Design review of a minibinder against a Capnocytophaga CpXC protein

The target was a CpXC domain-containing protein from Capnocytophaga, possibly a single domain of it, with this sequence: MKELTCPNCNRTFLPETLSDYDFNFLKEAIGKQMQFMFLHCPHCTAMFDFNPMQWISPSALSQSKENHTSKPKSVRSLLGNKEVKSLSPKYRNYLKAQKETVCFPVFSEEAPFVLYSLEELCKEITIDKHRCTIITQLKAYAATLQEVGYEEGSFSLERLSQSLSIGYENERLLFVDSQDNSSLYIFEIEDGDILKTDYTLTDLIR

The starting design was a minibinder of 70 residues: SVEFLFLLPDQARFMKRHVKYLARRHGIENVRVRRRGGFLIIDMSEEAARDPHMQFIVRVIRERLAEING

Backbone model:
Amino acid sequence: MKELTCPNCNRTFLPETLSDYDFNFLKEAIGKQMQFMFLHCPHCTAMFDFNPMQWISPSALSQSKENHTSKPKSVRSLLGNKEVKSLSPKYRNYLKAQKETVCFPVFSEEAPFVLYSLEELCKEITIDKHRCTIITQLKAYAATLQEVGYEEGSFSLERLSQSLSIGYENERLLFVDSQDNSSLYIFEIEDGDILKTDYTLTDLIR
Amino acid sequence: SVEFLFLLPDQARFMKRHVKYLARRHGIENVRVRRRGGFLIIDMSEEAARDPHMQFIVRVIRERLAEING
Repeated sequence: MKELTCPNCNRTFLPETLSDYDFNFLKEAIGKQMQFMFLHCPHCTAMFDFNPMQWISPSALSQSKENHTSKPKSVRSLLGNKEVKSLSPKYRNYLKAQKETVCFPVFSEEAPFVLYSLEELCKEITIDKHRCTIITQLKAYAATLQEVGYEEGSFSLERLSQSLSIGYENERLLFVDSQDNSSLYIFEIEDGDILKTDYTLTDLIR
Repeated sequence: SVEFLFLLPDQARFMKRHVKYLARRHGIENVRVRRRGGFLIIDMSEEAARDPHMQFIVRVIRERLAEING
């Protein structure tokens, strides 16, 4: 293992002396072959840039794999799901026939959101050690953001944890707010950003 | 706003999360980082753009990408 030297205080340190957040960023940066990143010195707290590839650790070669197994359930059982029952009757009827891609304009670029089917909404998944269903996956993301000390904006993590995800596009989730069942929001999985759209749930199923 | 092109989309994905973390850690508000493939877009208020830490982050990204891309 190589020591890194802080350019501000000239003290050396090992990867193990970093905070969990900085160590996780370093590990990810090495795995993605980043040629530069930022660190804070554990001794003097100065922010500096460096090439993480110059600080290659054998443990940085670890890779995780995703495993998922589930079995289908009847339509009647799926409609009995507590969170699905909290959706409007019109939306539940739409879910029975859902086959269409929804085109949703964002930042002058259109990327179609795909609405989850009834079967998908009820599917159990694991996100960062949190067990949930697809319709409740924002609970897991909110818990993860809270654990890493994410600073809340006007949309609180508690509010997010009670929200229902109804669709996706790449690494973005389309959701309805538990306190405002009509407005549509977008959650950015990678960084926790929340955007209130100008669209409502009715606009999707009209 | 400033835009950067990374060689790989995963590198832009990393830097998006990294810049958001750095801004939060230094208390810099009104910074929005967006990504499309290998393109990274950083939108900043006038106040955020004048913050010394934010200026350092943007300058380093610009300089290191120029070195990498030639």

The site on the target centred on a hydrophobic patch formed by Met34 and Phe36 in a loop and Met37, Phe38, Met47 and Phe48 in strands. A helical stretch added Tyr21 and Phe25, and Asp22, Glu28, Lys32, His40 and Asp49 offered polar partners. The binder covered this surface mainly with its first and third helices. All structures and outcomes described here were computed, and none was measured in a laboratory.

The first mutant had phenylalanine in place of Tyr21 in the binder's first helix. The tyrosine lay against the target's Tyr21 and Phe25 and hydrogen-bonded to its Asp22. Predicted binding remained comparable. Phenylalanine kept both aromatic contacts and gave up the hydrogen bond, suggesting that the hydroxyl added little. The starting design remained the running best.

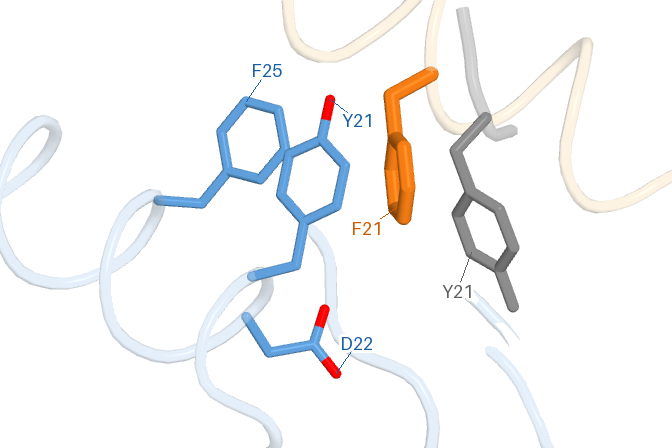
Phenylalanine (orange) in place of binder Tyr21 (gray), with target Tyr21, Asp22 and Phe25 in blue. Throughout, dashed lines are the polar contacts of just the one model drawn; the discussion ignores those that don't recur across predictions.

The next mutant combined tryptophan in place of His18 with lysine in place of Arg64. His18, in the first helix, touched target Phe25, Met37 and Phe38 and hydrogen-bonded to the Phe38 backbone. Arg64, in the third helix, rested on target Phe36 and formed a salt bridge with Asp49. With both edits, the complex was expected to be less stable. Both new residues preserved these contacts, and tryptophan also reached target Tyr21 and Asp22, but the binder's Tyr21 came off target Phe25. The large indole may have crowded its neighbour, although neither edit could be blamed separately.

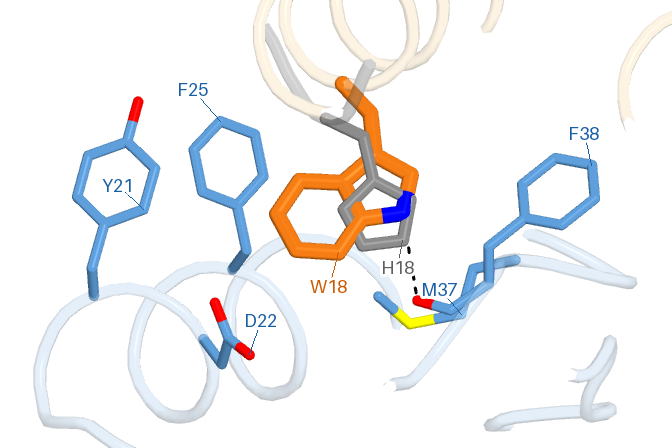
Tryptophan in place of binder His18, with target Tyr21, Asp22, Phe25, Met37 and Phe38.

Isoleucine was then tried in place of Arg35, which formed salt bridges from the binder's second strand to target Glu171 and Glu190. Adding this edit was predicted to make binding tighter. Isoleucine made no lasting contact with the target. The binder shifted, its Arg13 and Lys16 lost salt bridges to target Glu190 and Glu188 respectively, and its Arg17 left Glu190. Lost contacts did not readily explain a gain, though these outlying charge pairs may have held the binder in a poorer position. This mutant became the running best.

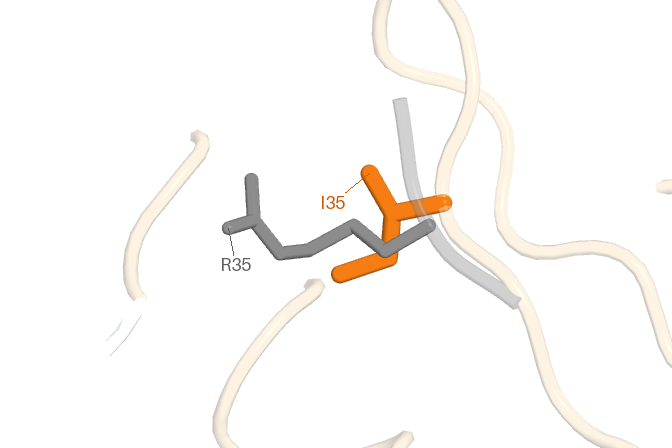
Isoleucine in place of binder Arg35, with the old binder laid onto the new pose and no target residue near enough to draw.

With Ile35 retained, tyrosine went in place of His18, which still touched target Phe25, Met37 and Phe38 and bonded to the Phe38 backbone. Modelled binding deteriorated. Tyrosine reproduced those interactions, but the binder moved, and its Phe6, Phe14 and Leu22 lost target Phe36, Met37 and Met47 respectively. The larger ring seemed to fit only at the expense of packing elsewhere, and histidine stayed.

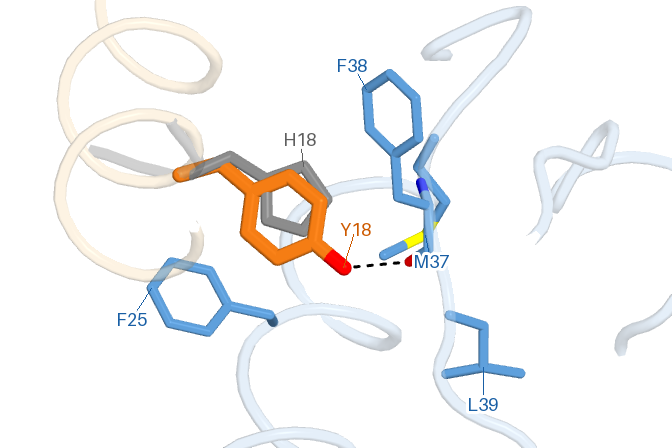
Tyrosine in place of binder His18, with target Phe25, Met37, Phe38 and Leu39.

In the third helix, arginine was put in place of Ile61, which sat against target Phe36 and Phe38. The complex was computed to be less stable. Arginine found no steady partner, and although the shifted binder gained a few peripheral contacts, its Phe14 left target Met37 and its Ile68 left target Phe36. A charged side chain was probably a poor cover for two aromatic rings. The edit was dropped.

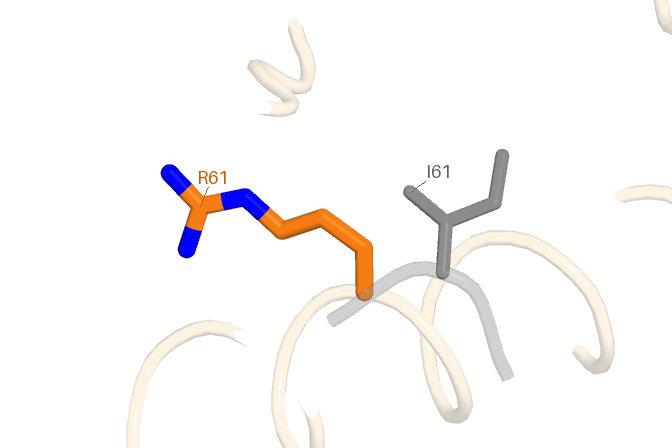
Arginine in place of binder Ile61, overlaid in the new pose, where no target residue is close enough to show.

Another mutant carried methionine in place of His18, the residue lying against target Phe25, Met37 and Phe38 and bonded to the Phe38 backbone. The edit was expected to leave binding about the same. Methionine touched all three without the hydrogen bond, and binder Met15 gained contact with target Phe38. Flexible hydrophobic packing apparently made up for the missing bond. The running best kept histidine.

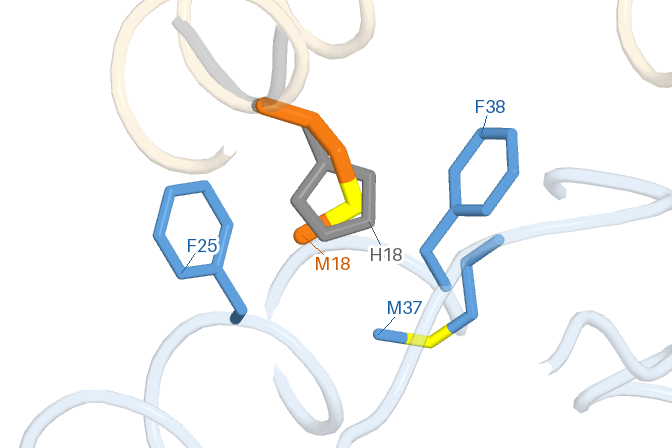
Methionine in place of binder His18, beside target Phe25, Met37 and Phe38.

Aspartate was tried in place of Phe56, whose ring extended from the third helix onto target Phe38, Met47 and Phe48. Predicted binding deteriorated. Aspartate only grazed Met47, and as the binder moved, its Leu22 lost target Met47 and its Val60 lost target Phe36. A short carboxylate, costly to strip of water, was unlikely to replace a ring on this nonpolar surface. Phe56 was retained.

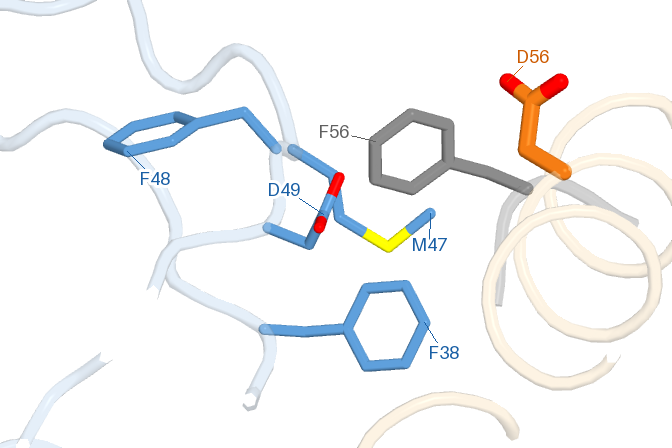
Aspartate in place of binder Phe56, with target Phe38, Met47, Phe48 and Asp49.

Arginine then went in place of Phe14, a first-helix residue nestled among target Phe25, Glu28, Ala29, Met34 and Met37. The modelled complex was far less stable. Arginine formed a salt bridge with Glu28 but lost Ala29 and Met37 and brought its positive charge close to target Lys32. Further along the helix, binder Tyr21 and Arg25 lost their bonds to target Asp22. Poorer packing and charge repulsion probably outweighed the new ion pair, and the edit was dropped.

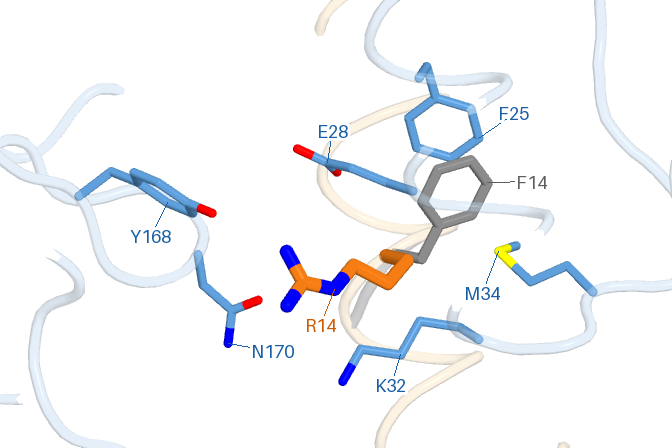
Arginine in place of binder Phe14, with target residues including Phe25, Glu28, Lys32 and Met34.

The next edit was lysine in place of Arg25, near the end of the first helix. The arginine paired with target Asp22 and both touched and hydrogen-bonded to His40. The edit was predicted to tighten binding. Lysine merely rested against His40, while a shift brought binder Pro9 onto target Tyr168 and took binder Val60 off target Phe36. The new placement may have helped, but the local contacts did not explain the gain. Lys25 joined Ile35 in the running best.

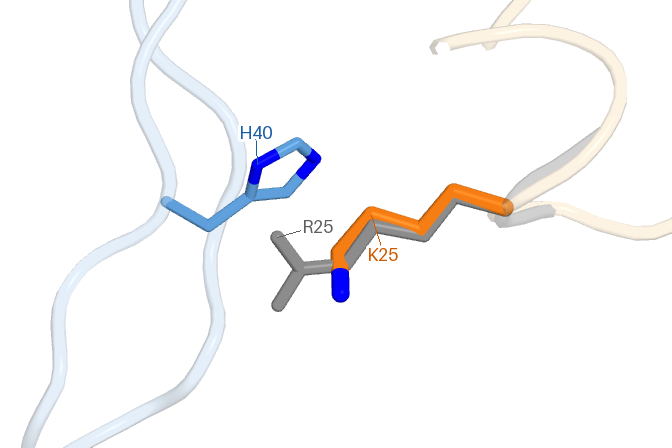
Lysine in place of binder Arg25, next to target His40.

On this background, aspartate was again put in place of Phe56, which still covered target Phe38, Met47 and Phe48. Computed binding deteriorated sharply. Aspartate scarcely reached Phe38 and Met47, binder Leu22 again lost target Met47, and binder Pro9 left target Tyr168. Both backgrounds thus pointed to a need for hydrophobic bulk here, and phenylalanine stayed.

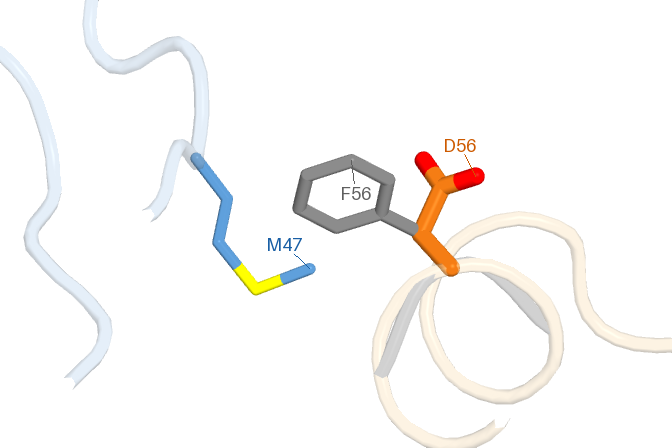
Aspartate in place of binder Phe56, near target Met47.

At the adjacent position, tyrosine went in place of Ile57, which touched target Phe38 and Met47. The complex was expected to be much less stable. Tyrosine kept both partners, but the binder shifted. Its Met15 and His26 gained packing, while its Pro9, Leu22 and Leu65 lost target Tyr168, Met47 and Phe36 respectively. The ring was probably too large for a space that suited isoleucine, and it was not kept.

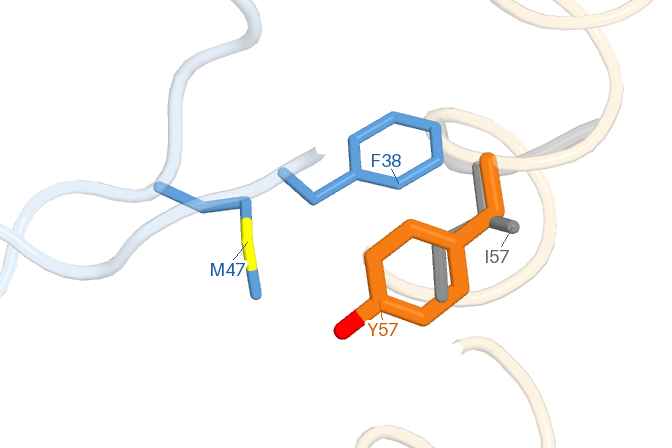
Tyrosine in place of binder Ile57, with target Phe38 and Met47.

A double mutant had glutamine in place of His18 and arginine in place of Lys25. The histidine touched target Phe25, Met37 and Phe38 and bonded to the Phe38 backbone, while the lysine leaned on target His40. Together the edits were predicted to make binding tighter. Glutamine kept the backbone bond and the contacts with Phe25 and Phe38, and arginine restored the hydrogen bond to His40. Binder Met15 reached target Phe38, while binder Pro9 and Tyr21 lost target Tyr168 and Asp22 respectively.

This mutant became the running best. Since position 25 had reverted, it differed from the earlier Ile35 design only by Gln18, which indirectly supported glutamine. Its slim amide may have satisfied the target's backbone while leaving neighbours room to pack.

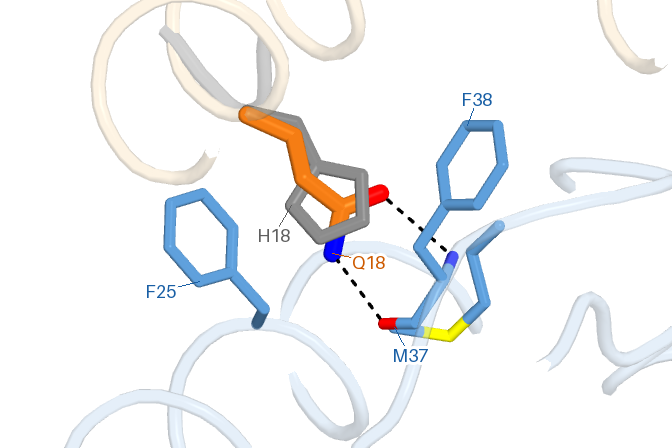
Glutamine in place of binder His18, with target Phe25, Met37 and Phe38.

Threonine was next put in place of Arg32, a second-strand residue with no consistent target contact. Binding remained comparable in the prediction. The binder shifted, but threonine also stayed clear of the target, suggesting that this position contributed little to the interface. The running best kept Arg32.

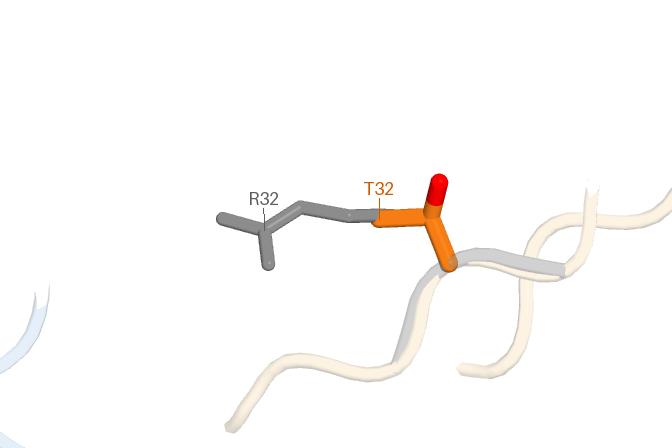
Threonine in place of binder Arg32, overlaid in the new pose with no target residue close enough to draw.

Phenylalanine was tried in place of Arg64, which lay along target Phe36 and paired with Asp49. The complex was computed to be far less stable. The new ring touched Phe36 but offered nothing to Asp49, and binder Leu65 and Ile68 both came off target Phe36. The salt bridge may have helped seat this end of the third helix. The edit was dropped.

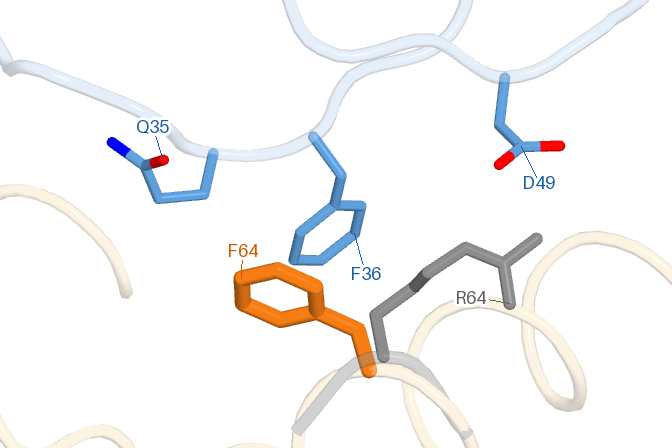
Phenylalanine in place of binder Arg64, with target Gln35, Phe36 and Asp49.

Tyrosine in place of Arg64 altered the same link to target Phe36 and Asp49. This edit was predicted to weaken binding, though less severely than phenylalanine. Tyrosine touched both residues and hydrogen-bonded to Asp49. Binder Ile68 still lost target Phe36, but binder Leu65 held on. The hydroxyl seemed a partial substitute for the positive charge, and arginine stayed.

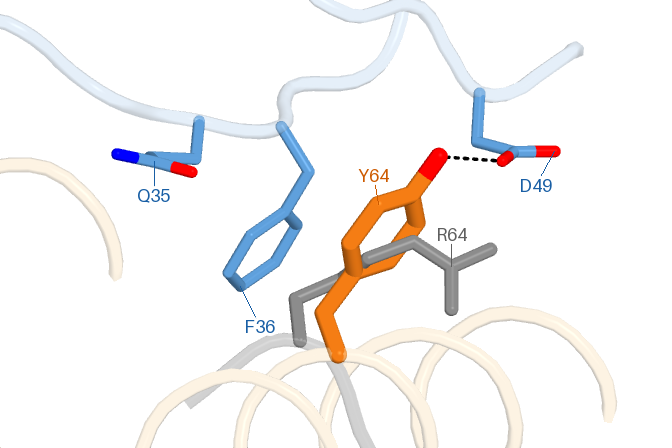
Tyrosine in place of binder Arg64, with target Gln35, Phe36 and Asp49.

Valine then went in place of Gln18, which touched target Phe25 and Phe38 and bonded to the latter's backbone. Modelled binding deteriorated greatly. Valine reached only Phe25, and despite some new contacts elsewhere, binder Phe14 lost target Met37. Methionine had been tolerated without the hydrogen bond, so the likelier problem was valine's short, branched side chain, which missed Phe38 and is also less suited to a helix. Gln18 was retained.

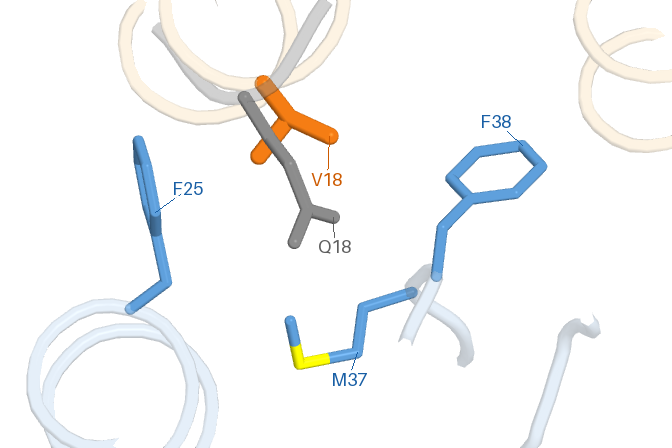
Valine in place of binder Gln18, with target Phe25, Met37 and Phe38.

Another mutant had tyrosine in place of both Gln11 and Arg34. Gln11, early in the first helix, hydrogen-bonded to the backbone of target Lys32 and Gln33 and touched Met34. Binder Arg34, in the second strand, had no steady partner. With both edits, the complex was expected to be less stable. Tyr11 lay against target Gln33 and Met34 but kept only the bond to Gln33, and Tyr34 brushed target Arg172. Binder Arg32 gained target Phe107, while binder Leu65 lost target Phe36. The missing backbone bond was a plausible cause, but the edits were not tested apart. Neither was kept.

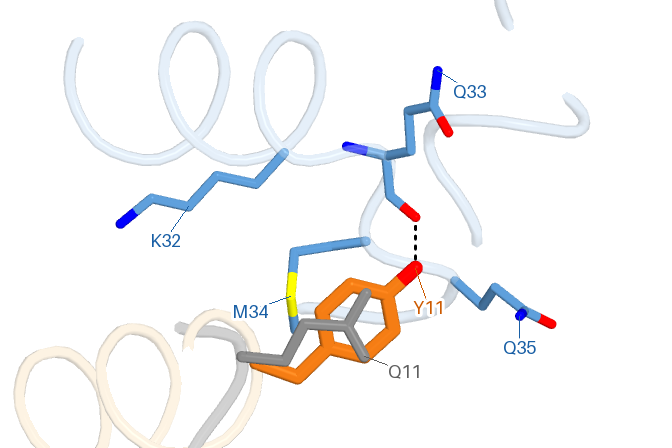
Tyrosine in place of binder Gln11, with target Lys32, Gln33, Met34 and Gln35.

Asparagine in place of Arg25 was paired with phenylalanine in place of Ile57. The arginine touched and hydrogen-bonded to target His40, and the isoleucine sat on target Phe38 and Met47. Adding both was predicted to make binding much weaker. The binder shifted, with asparagine hardly reaching His40 and phenylalanine keeping both hydrophobic partners. Crowding at position 57 would fit the earlier tyrosine result, but the shorter side chain at 25 could also have contributed. The pair was dropped.

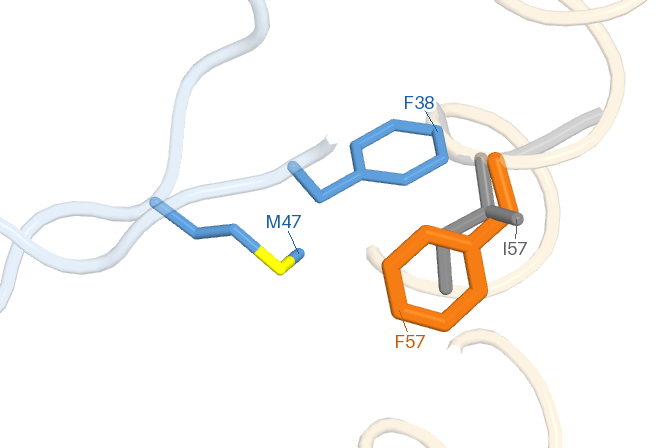
Phenylalanine in place of binder Ile57, with target Phe38 and Met47.

The best design overall had glutamine in place of His18 and isoleucine in place of Arg35. It ranked far above the start, and its interface was predicted with confidence. Its sequence was: SVEFLFLLPDQARFMKRQVKYLARRHGIENVRVRIRGGFLIIDMSEEAARDPHMQFIVRVIRERLAEING

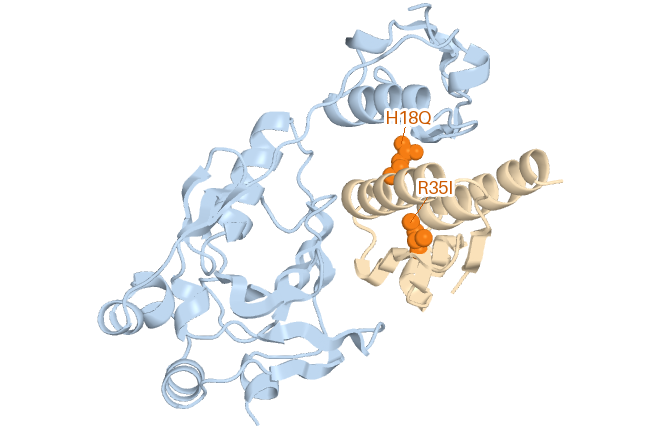
The whole final complex, with the target pale blue, the binder pale orange and the changed side chains, Gln18 and Ile35, as orange spheres.

Taken together, the predictions favored close hydrophobic cover of the target's aromatic and methionine side chains. Binder Phe14 supplied a ring against target Phe25, Met34 and Met37, while binder Phe56, Ile57 and Ile61 covered the surface from target Phe36 and Phe38 to Met47 and Phe48. Binder position 18 did best with a slender side chain long enough to reach target Phe38, preferably glutamine bonded to its backbone. At the rim, the favored design held target Asp49 with Arg64 and, on less direct evidence, His40 with Arg25 and the backbone of Lys32 and Gln33 with Gln11.

The predictions argued against charged residues at binder positions 14, 56 and 61, aromatic rings at 57 and 64, and either a large ring or a short branched side chain at 18. They were indifferent to the binder's Tyr21 hydroxyl and preferred isoleucine at 35 to an arginine making outlying salt bridges, which suggested that fit over the hydrophobic patch mattered more than extra charge pairs beyond it.